A leucine on an exposed helix, with methionines close by, gives this site on a STAS domain-containing protein from Pseudomonadota its greasy character. The binder is a helical miniprotein of 63 residues.

Target sequence: MVSTEEVGDIFVLRVDAVRLDSAVGTIIRNAVVSKLDSTRKFALDIGAVKLVDSGGLGSLVALLKNITNHQGRLALVGMNKSVRMMFELSRMDRQFSLLEDMPKAVAFLQQA

Starting binder: SREEIKRKYRTNPKFREFVKLMKENGLPPPNIYIVLYYVLKLYPEEELDEALQEKIEHLKERQ

The two are predicted to dock like this:
Amino acid sequence: MVSTEEVGDIFVLRVDAVRLDSAVGTIIRNAVVSKLDSTRKFALDIGAVKLVDSGGLGSLVALLKNITNHQGRLALVGMNKSVRMMFELSRMDRQFSLLEDMPKAVAFLQQA
Amino acid sequence: SREEIKRKYRTNPKFREFVKLMKENGLPPPNIYIVLYYVLKLYPEEELDEALQEKIEHLKERQ
């Protein structure tokens, strides 16, 4: 459901679920929490996700806050058109860093 | 709230057009609900029609 890997100093998570809900959000949180003391750069690939519901959005907001409180940075990667439109229309794009692909997310996260 | 969303849908033509355009652009109902929730939270009543018009124009340009 969620796979992880390290690419240099970046912790990469890939969501393999079509729906990002609170259950998937909990899985993401648990993987990230284990890395917060050793990792400052997180990329969350949601390119397979077709739907983020209110529980999933709440989980992503909480995740961003937790990462930021530990002086980290989060990139959301590969957001599809409809999810991105939802973020833009609700002004969530102002809080999250939305990157089209992993190379761009890596470049973003490597900036000081 | 859900009840405020129902009321605006019933009484505000721009709100209805905004929902229609989101559906035409492929947003599934849970995402439409999220957008409507935040629009009503972010904009006071006196600013709502202008905010809706801006979002409507944005969606039309994507078509």

All structures and outcomes here are computed, from assessments of predicted interfaces, and none is measured. At the outset, the binder's F18, M22, V35, K55 and L59 surround that leucine, the target's L89, while its third helix lies across target M86. Each variant is compared with the template, the best design so far.

The first substitution is L59Y, in the binder's fourth helix, where leucine rests against target M85 and L89. Predicted binding is essentially unchanged, and the template stays. Tyrosine keeps both contacts and hydrogen-bonds to target E88. Binder L21 gains contact with target M85 as binder R62 loses it, so gains and losses may cancel.

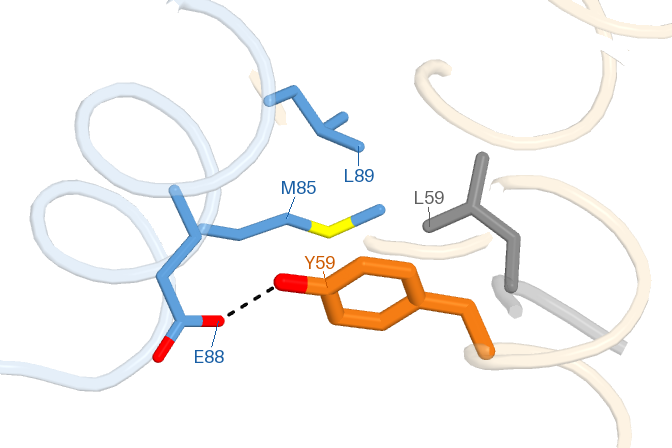
L59Y beside target M85, E88 and L89, with the old side chain gray, the new one orange and target residues blue. Each close-up shows one of several predicted models, with close polar atoms joined by dashes; a bond that most other predictions lack is treated as absent in the text.

L42D and H58F come together. L42, in the third helix, leans on target R91, while H58, in the fourth, only grazes target E88 and L89. The variant is predicted to bind better and becomes the template. Phenylalanine settles against E88 and L89, whereas aspartate merely brushes target S90. Fuller burial of L89 is a plausible cause, but neither substitution is tested alone.

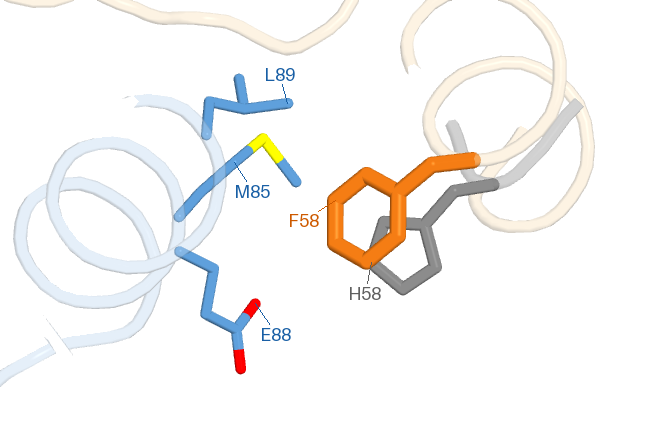
H58F with target M85, E88 and L89.

R62L replaces an arginine near the binder's C-terminus that lies against target M85. This variant ranks lower and is dropped. Leucine still touches M85, so packing does not explain the loss. The positive charge may matter near target E88, with which R62 forms a salt bridge in the starting design.

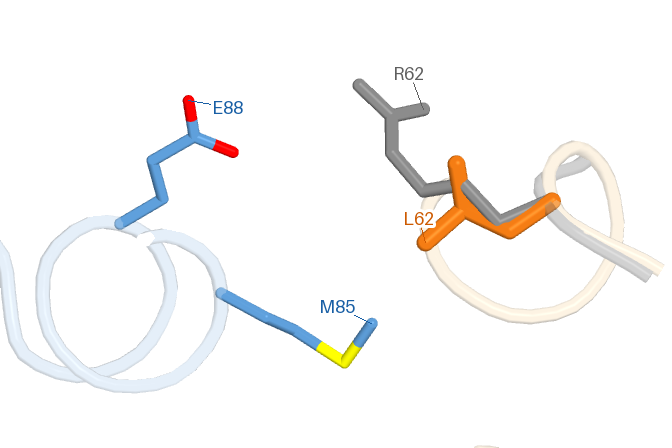
R62L with target M85 and E88.

P28L alters a loop proline touching target L51, and I34M alters a third-helix residue seated against target D53, S54, L57 and M86. Predicted binding is reduced, so neither is kept. Methionine retains those partners and binder Y38 gains target L57, but L28 barely reaches target K50 and L51. Trading two constrained side chains for more flexible ones may loosen the fit.

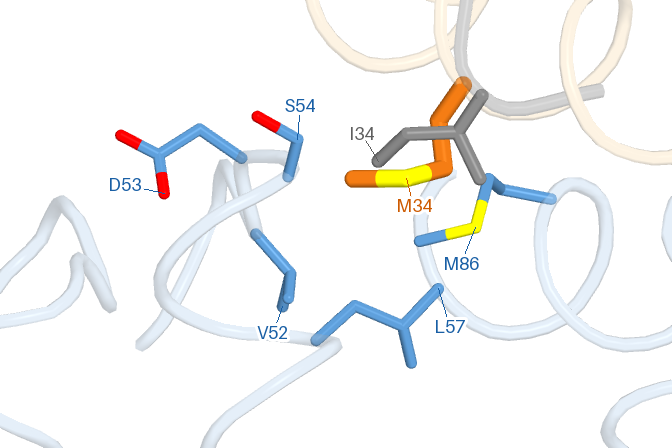
I34M with target V52, D53, S54, L57 and M86.

The next variant pairs N25Q with K55R. N25, in the second helix, touches target M85; K55, in the fourth, packs against target L89 and hydrogen-bonds to its backbone. The pair is predicted to bind worse and is set aside. Both new residues keep these interactions, but R55 also presses against the like-charged target R91. Binder E54 gains a salt bridge to R91, while binder Y43 loses its hydrogen bond there, and binder L27 and P28 lose target M86 and L51, respectively. Repulsion and the lost contacts could both contribute.

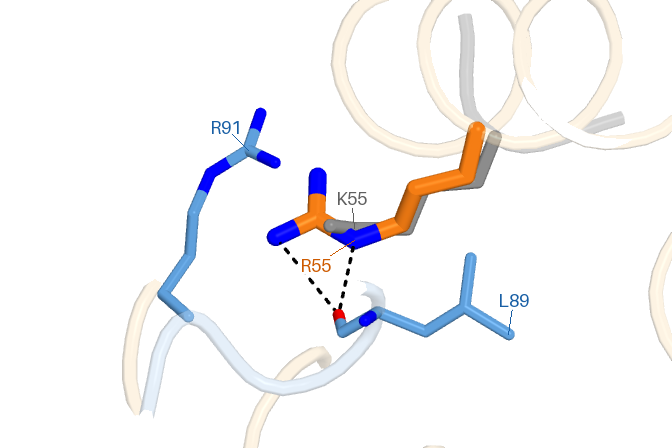
K55R with target L89 and R91.

V39I adds a carbon to a third-helix residue that only skims target L89. The result ranks below the template, which is retained. Isoleucine comes no closer to useful packing, and binder P28 and P30 lose target L51. The added bulk may shift the binder slightly.

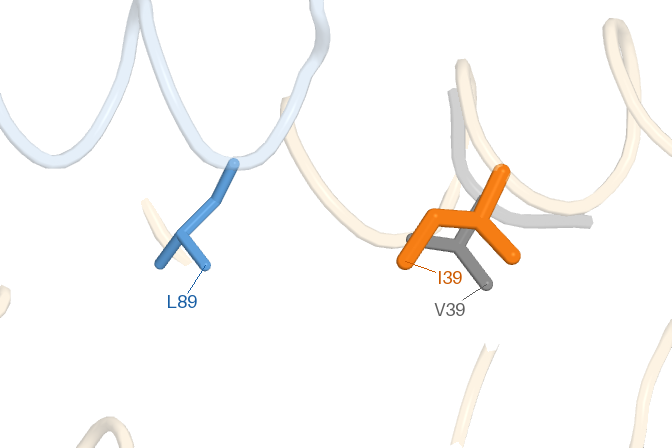
V39I with target L89.

Y38F and Y43E change two tyrosines: Y38, in the third helix, lies on target S90 and M92, and Y43, in the following loop, packs against and hydrogen-bonds to target R91. Predicted binding stays about level, and the template stands. F38 preserves the packing, while E43 forms a salt bridge with R91. Unless opposing effects cancel, neither hydroxyl seems essential.

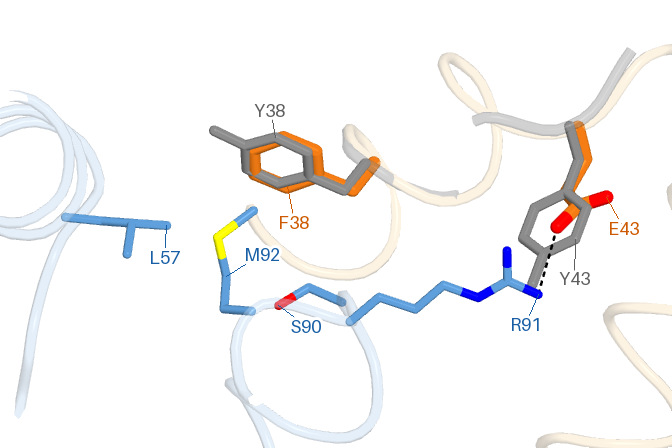
Y38F and Y43E with target L57, S90, R91 and M92.

N31Q lengthens an amide side chain, early in the third helix, that touches target M86. Predicted binding is improved, and this variant becomes the template. Glutamine packs against target L51, V83 and M86 and hydrogen-bonds to target S82 and the backbone of target V52. Binder P30 also gains contact with target D53. The extra methylene apparently carries the amide to polar partners that asparagine cannot reach.

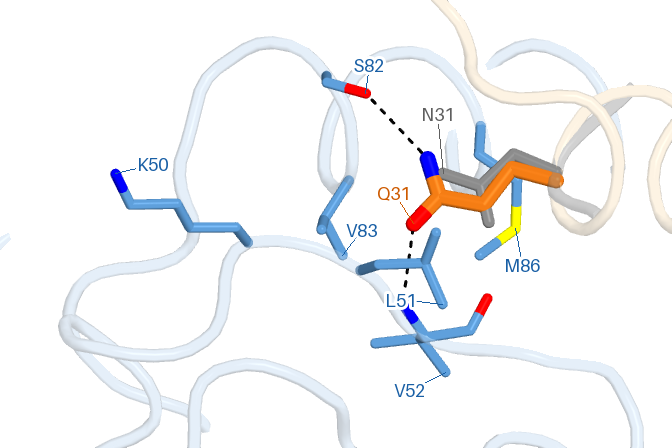
N31Q with target K50, L51, V52, S82, V83 and M86.

L27G is combined with R62L. L27, in the loop before the third helix, covers target M85 and M86, and R62 touches M85. The variant ranks far lower and is discarded. L62 keeps its contact, but glycine hardly meets target S82 and M85. R62L alone carries a smaller penalty on the earlier template, suggesting that uncovering the methionines, or loosening the loop, adds to the cost.

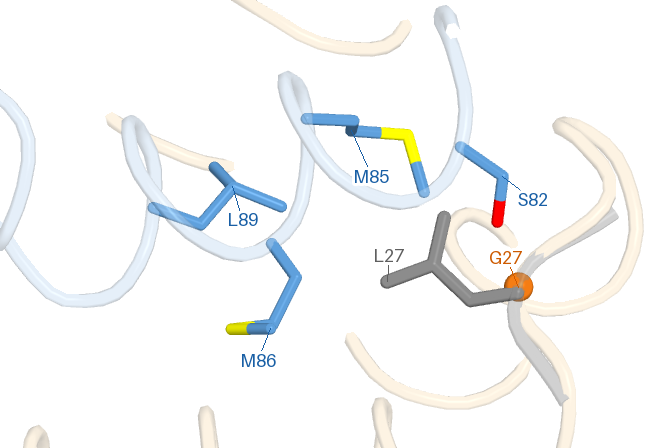
L27G with target S82, M85, M86 and L89.

Y38P puts proline in place of the ring lying on target S90 and M92. Predicted binding falls sharply, leaving the template in place. Proline makes no lasting contact with the target and, lacking a backbone NH, probably disturbs the helix too. Since phenylalanine is tolerated in an earlier pair, the ring and an intact helix seem to be what count.

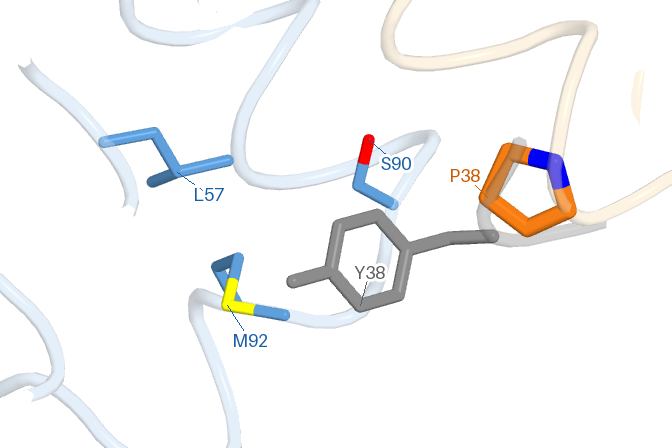
Y38P with target L57, S90 and M92.

Q31V and K55F replace the residues that hydrogen-bond to the target backbone at V52 and L89, respectively. This variant is predicted to bind far worse and is not kept. No reliable binding pose emerges, so its contacts cannot be read. Neither new side chain can form hydrogen bonds, a likely cause, though their separate shares are unknown.

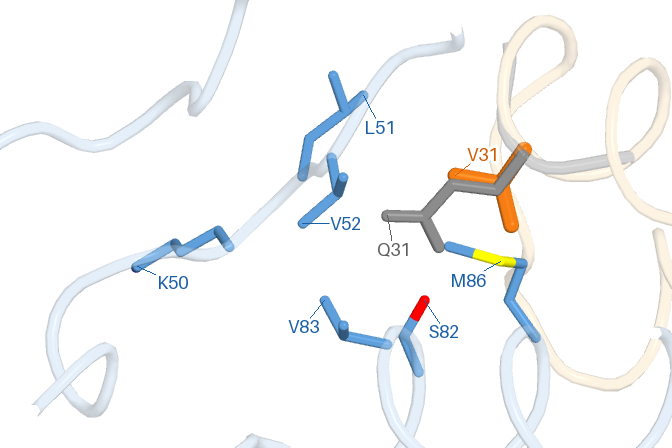
Q31V, laid onto the template's pose, with target K50, L51, V52, S82, V83 and M86.

V35L and F58Y enlarge two residues bordering target L89; V35, in the third helix, also touches target M86, and F58 touches target E88. The pair ranks much lower, and the template holds. L35 adds contact with target S90, and Y58 hydrogen-bonds to E88. However, binder F18 loses target L89, binder L27 loses target M86, and binder P30 loses target D53. Crowding around L89 may push the surfaces apart.

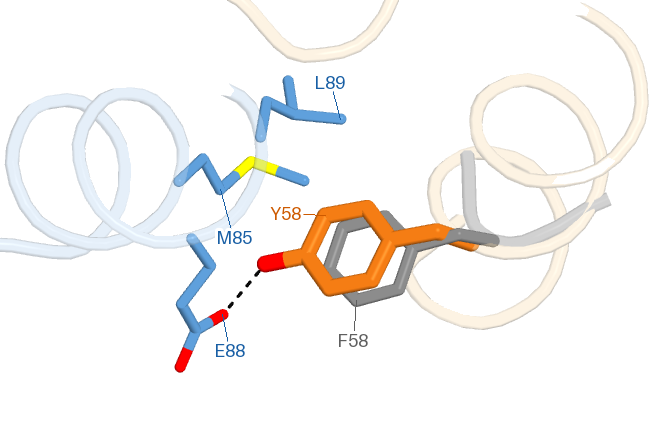
F58Y with target M85, E88 and L89.

P30R replaces the proline at the start of the third helix, which rests on target L51 and D53. Predicted binding is greatly reduced, and the proline stays. Arginine gives up that packing and lies near the positively charged target R19, while binder Q31 loses target V83 and binder I34 loses target L57. Charge repulsion and the loss of a rigid helix start are both plausible causes.

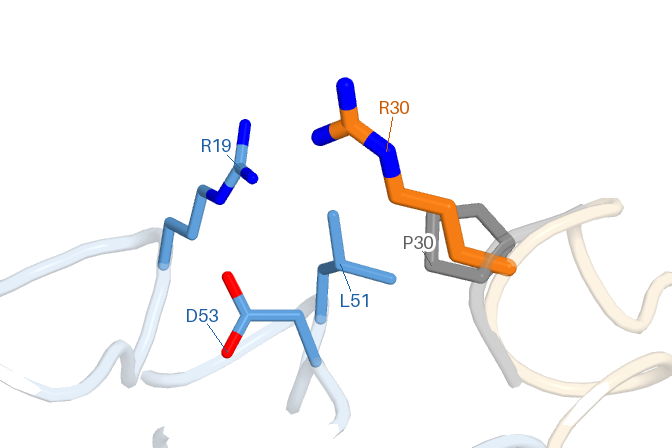
P30R with target R19, L51 and D53.

In the variant with I34F and D42N, the outgoing isoleucine contacts target D53, S54, L57 and M86, and the aspartate lightly brushes target S90 and R91. It is predicted to bind much worse and is passed over. F34 keeps only L57 and M86, and N42 has no stable contact. Binder P30, Q31 and Y38 each lose a partner, and binder K55 approaches the like-charged R91. The ring may be too bulky, although removing a negative charge near R91 could also matter.

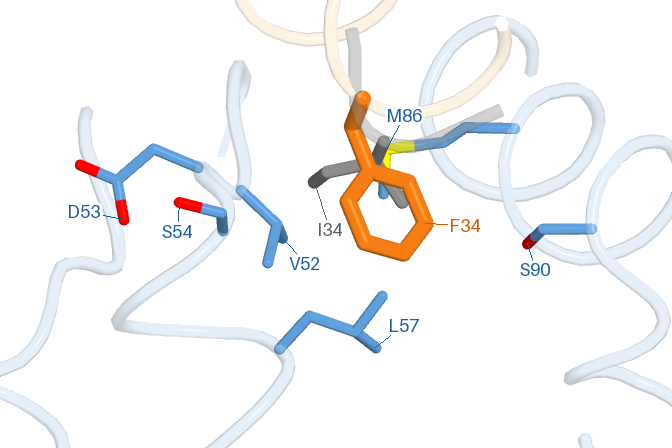
I34F with target V52, D53, S54, L57, M86 and S90.

Y43F removes the hydroxyl from the tyrosine that packs against and hydrogen-bonds to target R91. Predicted binding is about the same, so the template is kept. The ring still rests on R91, and binder D42 now packs there and forms a salt bridge, perhaps compensating for the missing bond.

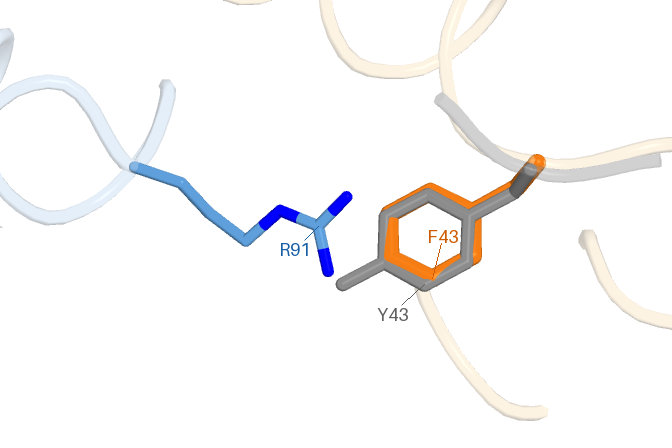
Y43F with target R91.

L27K and P30N introduce polar side chains where leucine covers target M85 and M86 and proline meets target L51 and D53. The variant ranks far below the template and is dropped. The prediction finds no convincing pose. Losing nonpolar cover at both positions is a reasonable explanation, consistent with the other substitutions there.

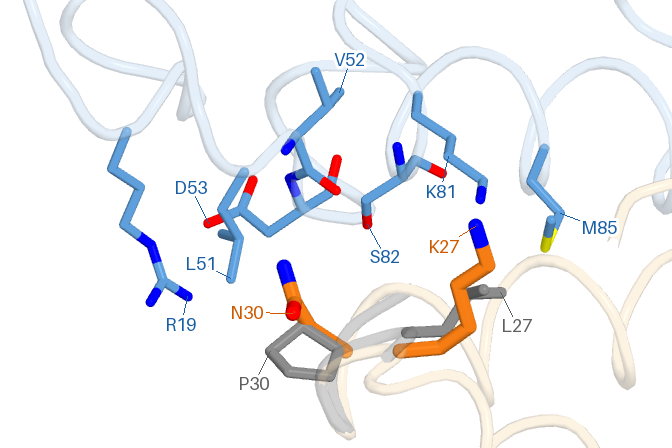
L27K and P30N, laid onto the template's pose, with target R19, L51, V52, D53, K81, S82 and M85.

The best design overall carries N31Q, L42D and H58F. It is predicted to bind far better than the starting design, and its interface is modelled with confidence.

Final binder: SREEIKRKYRTNPKFREFVKLMKENGLPPPQIYIVLYYVLKDYPEEELDEALQEKIEFLKERQ

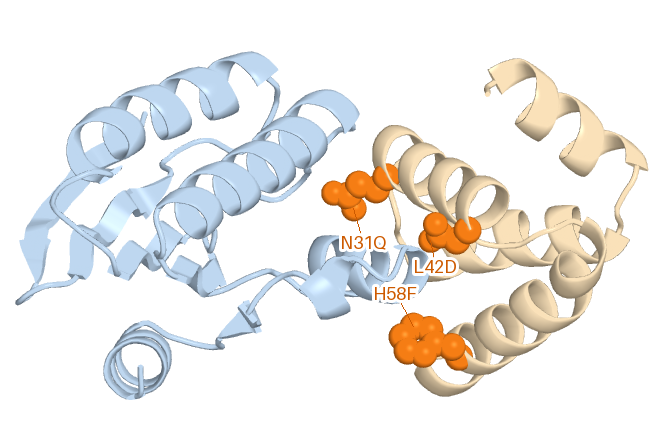
The whole final complex, with the target pale blue, the binder pale orange and side chains that differ from the start as orange spheres.

The predictions favor a close-fitting nonpolar cover over target M85, M86 and L89, supplied by binder F18, M22, L27, V35, F58 and L59. At one edge, they favor prolines at binder positions 28 and 30 against target L51, a compact isoleucine at 34, and glutamine at 31, long enough to hydrogen-bond to target V52 and S82. At the other, they favor an aromatic ring at 38 over target S90 and M92, lysine at 55 for the backbone of target L89, and arginine at 62. Binder positions 43 and 59 accept some variation, though much of the other evidence comes from paired substitutions. The predictions disfavor extra bulk at 34, 35 and 39, proline at 38, glycine or lysine at 27, and new positive charge close to target R19 or R91.